The target is a DUF5625 domain-containing protein from a Saprospiraceae bacterium.

Target sequence: MRRWVWIWIVLTGIGGCHKDDGPKALFTVESTSSFTIPAGLNTVETHYFVVNNIPSSLEAQLKSHNLTLDDLEKINPLQCRLLALDGTPTYQFIQDISIMIYTKKNPVKREIAFMEPVPLNTGSSLQLFPTLIDVKDYLSSSVYSVEIRLRLRGFPSRTIDTRVDLAFEAR

Starting binder sequence: MSDDNDGYSAEFWSLMQALYRELLAAIDRGDLERADRLFAEFSRAARPFSADEKAIFRRFMRQSRKRVAELQ

A model of the two together, with the target as the first chain:
């Protein structure tokens, strides 16, 4: 049943590419971070959560593949997933979610993933749709920040500790 | 974490995945004519989906058109 947390990852491979268009995928840059959704947030305003100092593994990945930054054309969002750490709460109370990336060097926030609206039958795992932006300049910094923007349609009855899984495809 | 969320239909996820890949390839090549054809083709393909699915599709399309415009 867990076939679809992997949809985007499985398709980053060789997947029936009948045209030789653009740069080929070289590796992924991945991270796991977390934030906490407090109980009692209202449904009127957008709520903002910032995760700072997420280590970029880009330099380590380049080194392990004997590549330099100049060997990369682009880096694009591949996957973004939220997972409730307790396993019990669901994200059905979320109406809209957007995740922005930025760094101190590049403070302009750009969207890497979204789900607007979140499905009414959402469980404790929420997969977002990645955007087409190039994040090479963001991931070239040693750390980056994400800003998670939530608009709610219900009230979280308890505090929810949330894991955020991010993956980017370097090409 | 046995906890995968299917959410929207498998057909909708497949559409969005194909759109993402096709547009990414067109953007990588700077092929603006192909991007325009993809926008038209996928708009037709999205017609039978639910209102919520179409809202997601339209949001993705707006952002994608903005991204393509940045290439000019």
């Amino acid at each position: 049943m867990r076939r679809w947390v992997w949809i985007w990852i499985v398709l980053t491979g060789i997947g029936g590419c009948h045209k030789d268009d653009g740069p080929k995928a070289l590796f992924t840059v991945e991270s796991t971070s977390s934030f906490t959704i407090p109980a009692g947030l209202n449904t009127v305003e957008t709520h903002y959560f910032v995760v700072n100092n997420i280590p970029s593994s880009l330099e380590a990945q380049l080194k392990s593949h004997n590549l330099t930054l100049d060997d990369l054309e682009k880096i694009n969002p591949l996957q973004c997933r939220l997972l409730a750490l307790d396993g019990t709460p669901t994200y059905q109370f979320i109406q809209d979610i957007s995740i922005m990336i930025y760094t101190k060097k590049n403070p302009v926030k750009r969207e890497i993933a979204f789900m607007e609206p979140v499905p009414l039958n959402t469980g404790s795992s929420l997969q977002l749709f990645p955007t087409l932006i190039d994040v090479k300049d963001y991931l070239s910094s040693s750390v980056y920040s994400v800003e998670i923007r939530l608009r709610l349609r219900g009230f979280p009855s308890r505090t929810i500790d949330t894991r955020v899984d991010l993956a980017f495809e370097a090409r | 974490m046995s906890d995968d969320n299917d959410g929207y239909s498998a057909e909708f996820w497949s559409l969005m995945q194909a759109l993402y890949r096709e547009l990414l390839a067109a953007i990588d090549r700077g092929d603006l004519e192909r991007a325009d054809r993809l926008f038209a083709e996928f708009s037709r393909a999205a017609r039978p989906f639910s209102a919520d699915e179409k809202a997601i599709f339209r949001r993705f399309m707006r952002q994608s058109r903005k991204r393509v415009a940045e290439l000019q």

All structures and changes in binding described here are computed predictions, not measurements.

The variant combining Gln17 to Asn and Leu24 to Phe is predicted to bind far less strongly than the reference, the best design so far and here the starting binder. In the binder's first helix, Gln17 rests against target Ile7 and Trp8, and Leu24 against target Asn76, Leu132 and Arg171. Asparagine may fall short or phenylalanine may crowd its site, but the variant has no reliable pose and the edits cannot be separated.

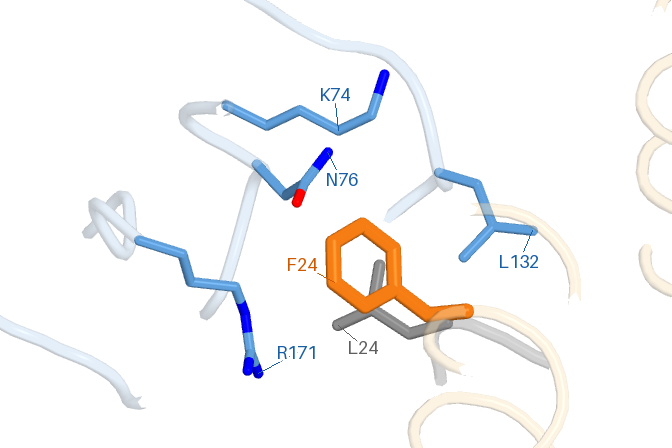
Leu24 to Phe beside target Asn76, Leu132 and Arg171, with the old side chain gray, the new one orange and target residues blue. The close-ups each come from a single predicted structure, whose polar contacts are dashed; some don't hold up in repeat predictions, and the text doesn't count them.

With Phe12 to Glu and Arg59 to Pro, the binder is expected to grip the target far less tightly. Phe12, in the first helix, lies against target Phe129, while Arg59, in the third, forms salt bridges with target Glu111 and Glu116. No dependable complex emerges. Either edit could be responsible, since glutamate brings charge to a hydrophobic contact and proline both removes a charge and strains a helix.

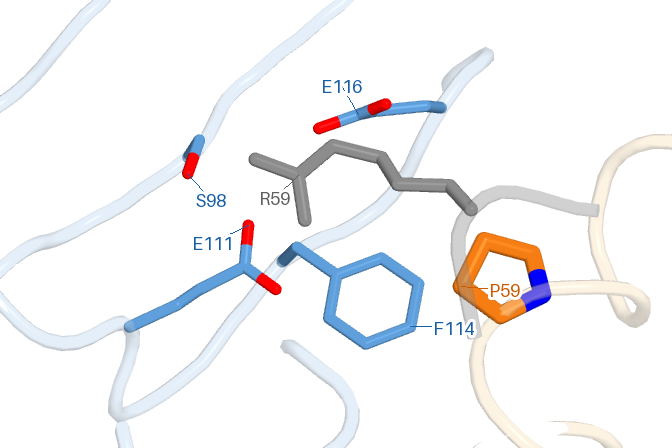
Arg59 to Pro near target Glu111, Phe114 and Glu116.

Judged against the reference, the Trp13 to Tyr variant has a firmer predicted hold. The tryptophan, in the first helix, touches target Met115, Gln127 and Phe129, whereas tyrosine keeps only Phe129. The binder shifts, and its Ile27 leaves target Leu132. These losses do not explain the gain, though the smaller ring may let the helix settle more comfortably. This variant becomes the reference.

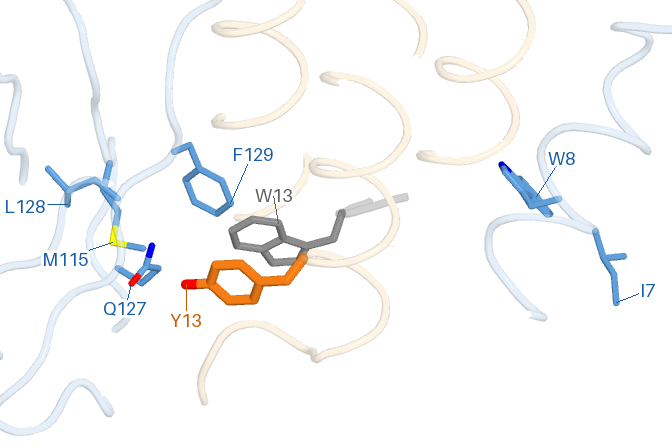
Trp13 to Tyr near target Met115, Gln127 and Phe129.

Following Ser14 to Ile, the target is expected to be bound about as well as by the reference. Although the pose shifts, neither side chain at this first-helix position makes lasting contact with the target, so the added hydrophobic surface apparently goes unused. Ser14 stays.

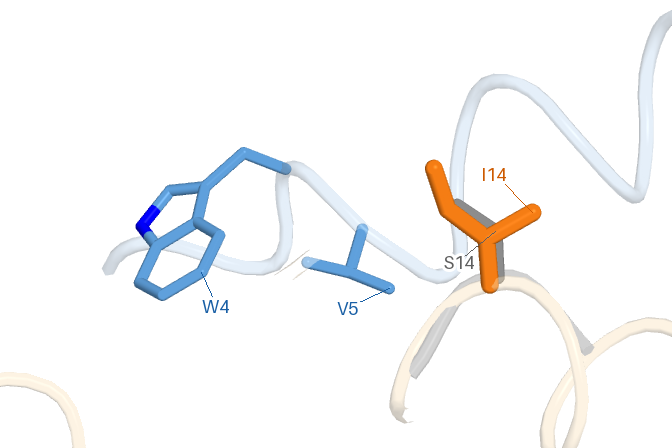
Ser14 to Ile with target Trp4 and Val5.

Under Arg37 to Val, computed affinity holds steady. Neither residue at this second-helix position engages the target consistently, which probably explains why the charge is dispensable. The reference is unchanged.

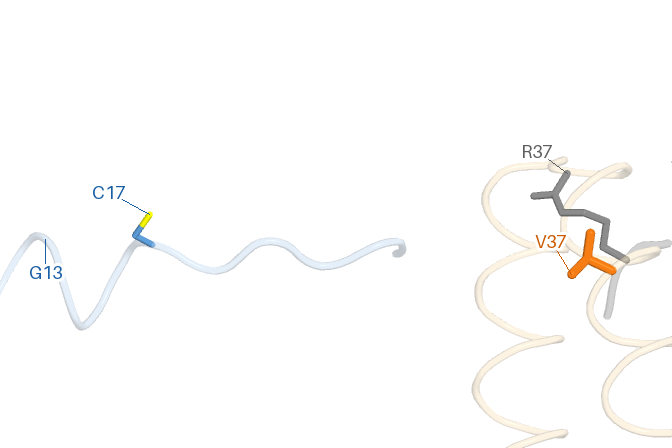
Arg37 to Val with target Gly13 and Cys17.

The variant carrying Ile56 to Met and Phe60 to Tyr appears, in the model, to bind more strongly than the reference. Both positions lie in the third helix. Ile56 contacts target Phe114, Pro117 and Phe129; the flexible methionine trades Pro117 for Met115 and Glu116. At position 60, the ring keeps target Phe114 and exchanges Leu132 for Phe129, and tyrosine adds a hydrogen bond to the backbone of target Pro130.

Elsewhere, the binder's Tyr13, Ile27 and Gln63 gain contact with target Gln127, Leu132 and Phe114, respectively. Binder Leu24 loses target Arg171, and binder Arg67 escapes the like charge of target Lys74. A closer fit around the target's phenylalanines is a plausible cause, though neither edit can be credited alone. Both pass into the new reference.

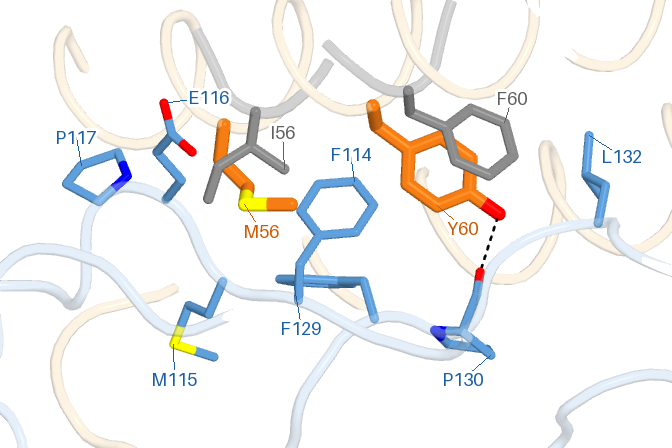
Ile56 to Met and Phe60 to Tyr among target Phe114, Met115, Glu116, Phe129 and Pro130.

The form with Asp4 to Pro and Phe12 to Ile is predicted to grip far less tightly. Asp4, in the binder's opening loop, only grazes target Ser125, whereas Phe12 meets target Phe129. The variant's placement is unreliable. A second large drop on replacing Phe12 suggests that its ring matters, although each came with another edit. The reference stands.

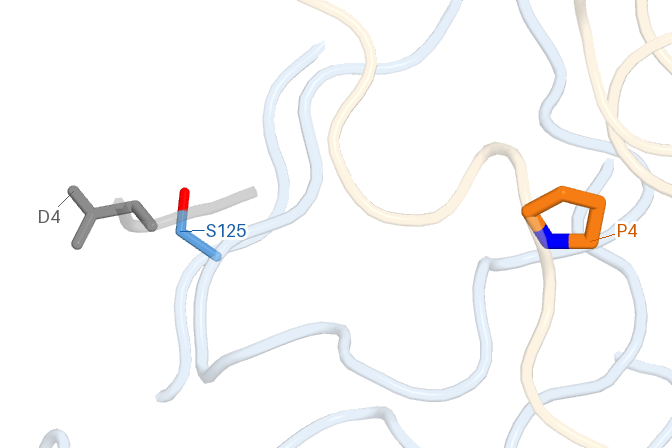
Asp4 to Pro near target Ser125, with the variant laid onto the earlier design's pose.

Relative to the reference, the modelled hold of the Leu24 to Ala variant is neither firmer nor looser. Alanine gives up target Asn76 but still reaches Leu132. Binder Tyr20 gains target Leu78, while binder Gln63 loses its hydrogen bond to target Glu111. Leucine's full bulk seems unnecessary, but the edit is not kept.

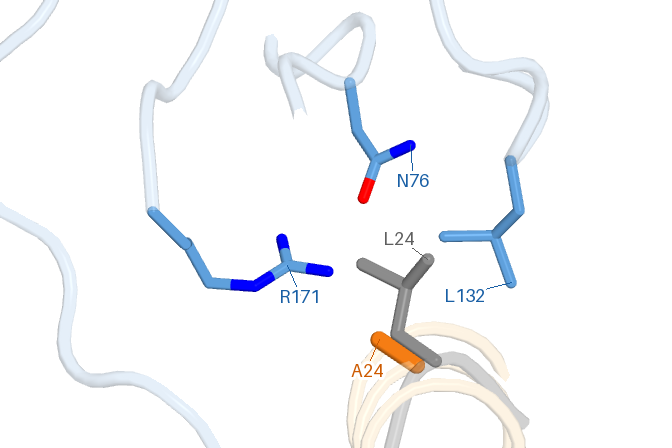
Leu24 to Ala near target Asn76, Leu132 and Arg171.

After Ile27 to Pro and Glu70 to Arg, the target is predicted to be bound less well. Proline loses isoleucine's contact with target Leu132 and may distort the first helix. Near the end of the third helix, arginine replaces a salt bridge to target Arg110 with a like-charge encounter. Binder Asp28 also loses its salt bridges to target Lys74 and Arg171, and binder Arg21 approaches that same arginine, although the backbone of binder Leu24 gains a hydrogen bond to the lysine. Distortion and repulsion could each contribute, and both edits are dropped.

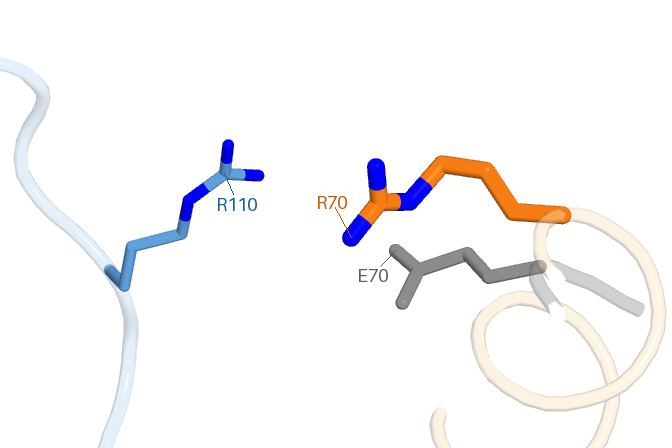
Glu70 to Arg beside target Arg110.

With Tyr20 to Asn, predicted affinity is essentially unchanged. The tyrosine, in the first helix, hydrogen-bonds to the backbone of target Pro77 and lies against Pro130 and Leu132; asparagine merely brushes that loop. Binder Tyr60 also loses target Phe129 and its bond to Pro130. The contacts do not explain this tolerance, which cautions against treating either hydrogen bond as essential. Tyr20 remains.

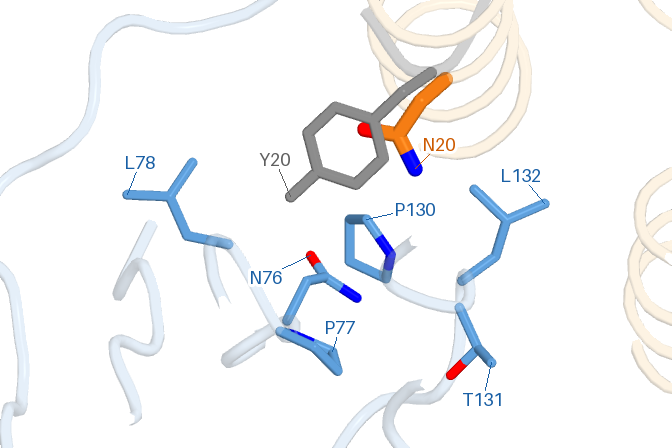
Tyr20 to Asn near target Pro77, Pro130 and Leu132.

The Leu24 to Met and Arg29 to Gln variant seems, by computation, to bind about as strongly as the reference. Methionine retains target Asn76 and Leu132 and extends to Arg171. Further along the first helix, glutamine gives up arginine's salt bridge to target Asp21. The effects may cancel or may both be small, and neither edit is adopted.

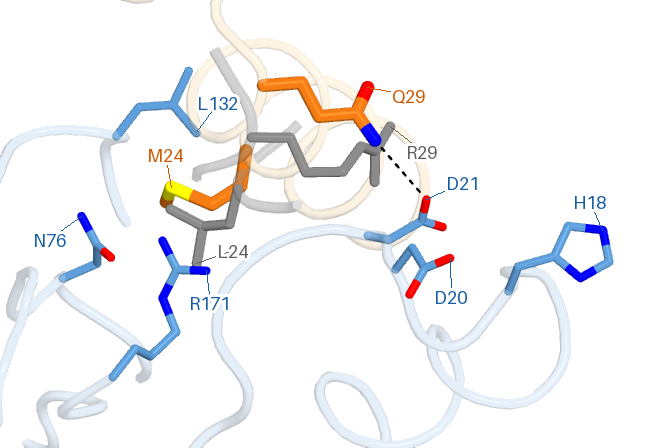
Leu24 to Met and Arg29 to Gln with target Asp21, Asn76, Leu132 and Arg171.

Carrying Leu23 to Ile and Arg34 to Lys, the binder is expected to grip just as tightly. Isoleucine preserves the first helix's hydrophobic contact with target Leu132, and binder Leu24 regains target Arg171. Position 34, in the second helix, has no stable partner before or after. Such conservative edits presumably change little, and the reference is retained.

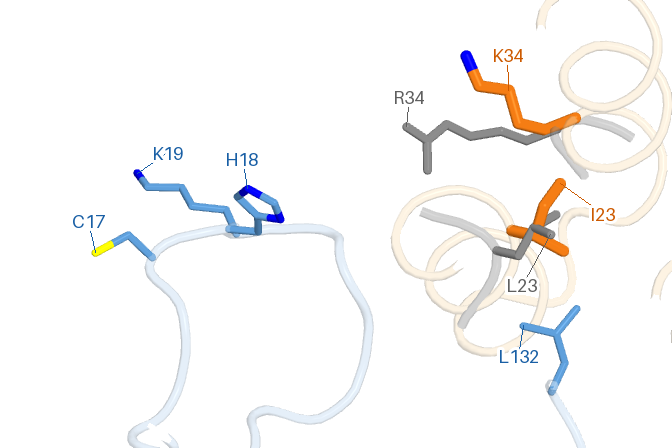
Arg34 to Lys and Leu23 to Ile with target His18, Lys19 and Leu132.

Set beside the reference, the Asp4 to Gln and Ala55 to Val variant has a similar predicted hold. Glutamine loses the faint contact with target Ser125. In the third helix, valine settles against target Pro117, which alanine only skims, and the pose shifts. This added packing brings no evident net benefit, and neither edit is carried forward.

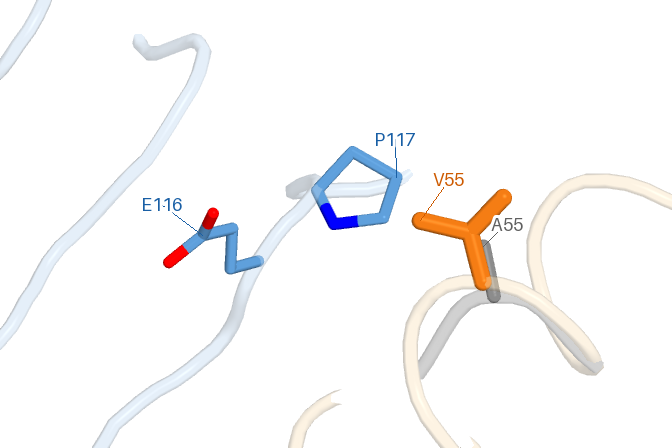
Ala55 to Val near target Glu116 and Pro117.

Following Arg62 to Asp, the target should be bound as well as before, according to the model. The arginine, in the third helix, scarcely reaches target Glu116, and aspartate has no steady partner in the shifted pose. The position is probably too peripheral for charge reversal to matter. Arg62 stays.

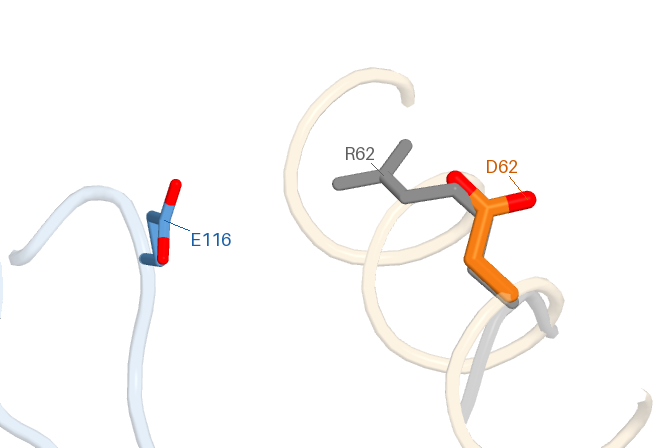
Arg62 to Asp near target Glu116.

Under Asn5 to His and Asp28 to Tyr, expected affinity stays level. Histidine loses the opening loop's light contact with target Thr122 and Ser125. Tyrosine, in the first helix, forfeits the salt bridges to target Lys74 and Arg171 but keeps Pro23 and gains Glu73. The pose shifts, bringing binder Arg67 near target Lys74. The new packing may compensate, or these bridges may contribute little. The reference does not change.

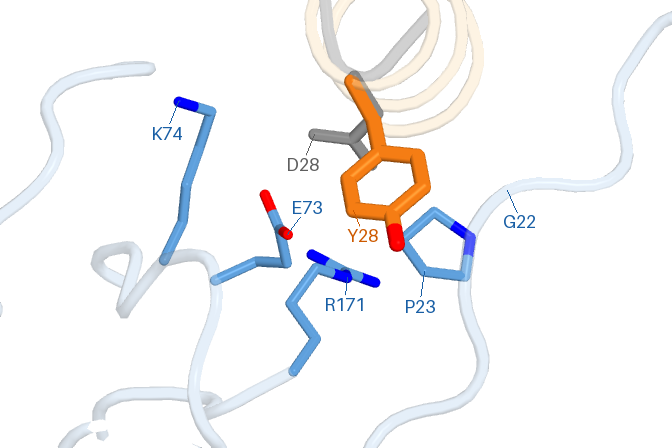
Asp28 to Tyr near target Pro23, Glu73, Lys74 and Arg171.

The Asp4 to Leu and Leu15 to Phe variant is predicted to bind about as strongly as the reference. Leucine loses the glancing contact with target Ser125, and position 15, in the first helix, stays disengaged. Neither edit is kept. The tolerance of glutamine and leucine at position 4 suggests that the earlier large drop arose from proline specifically or from losing Phe12.

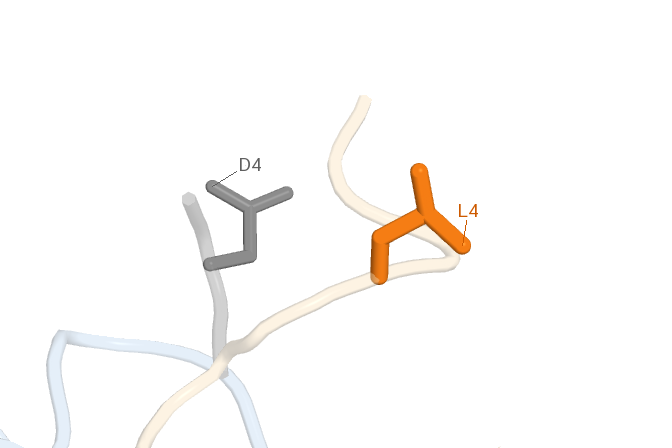
Asp4 to Leu, with the old binder laid onto the new pose and no target residue close enough to draw.

The best design overall carries Trp13 to Tyr, Ile56 to Met and Phe60 to Tyr. Its interface is confidently modelled, and its predicted binding is far stronger than that of the starting binder.

Final binder sequence: MSDDNDGYSAEFYSLMQALYRELLAAIDRGDLERADRLFAEFSRAARPFSADEKAMFRRYMRQSRKRVAELQ

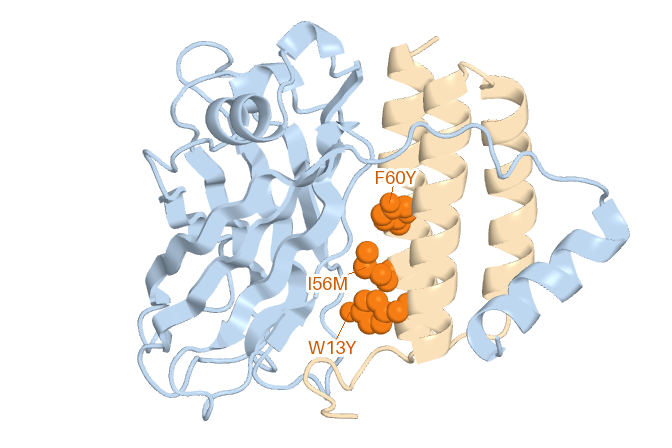
The whole final complex, with the target pale blue, the binder pale orange and side chains that differ from the start as orange spheres.

The predictions favor a binder that covers target Phe114, Met115, Phe129 and Leu132 with hydrophobic and aromatic side chains. Around the phenylalanines, they support keeping Phe12, choosing tyrosine over tryptophan at position 13, and pairing Met56 with Tyr60. Aliphatic residues at binder positions 23, 24 and 27 meet target Leu132, with position 24 accepting alanine, leucine or methionine. Complementary charges also seem worth keeping, with binder Arg59 facing target Glu111 and Glu116 and binder Glu70 facing target Arg110, whereas the salt bridges of binder Asp28 and Arg29 appear replaceable.

The predictions argue against proline in the contacting helices, a nonaromatic residue at position 12, a positive charge at position 70, and Asn17 combined with Phe24, although all these warnings rest on paired edits. Added hydrophobicity at positions that do not reach the target brings no predicted gain.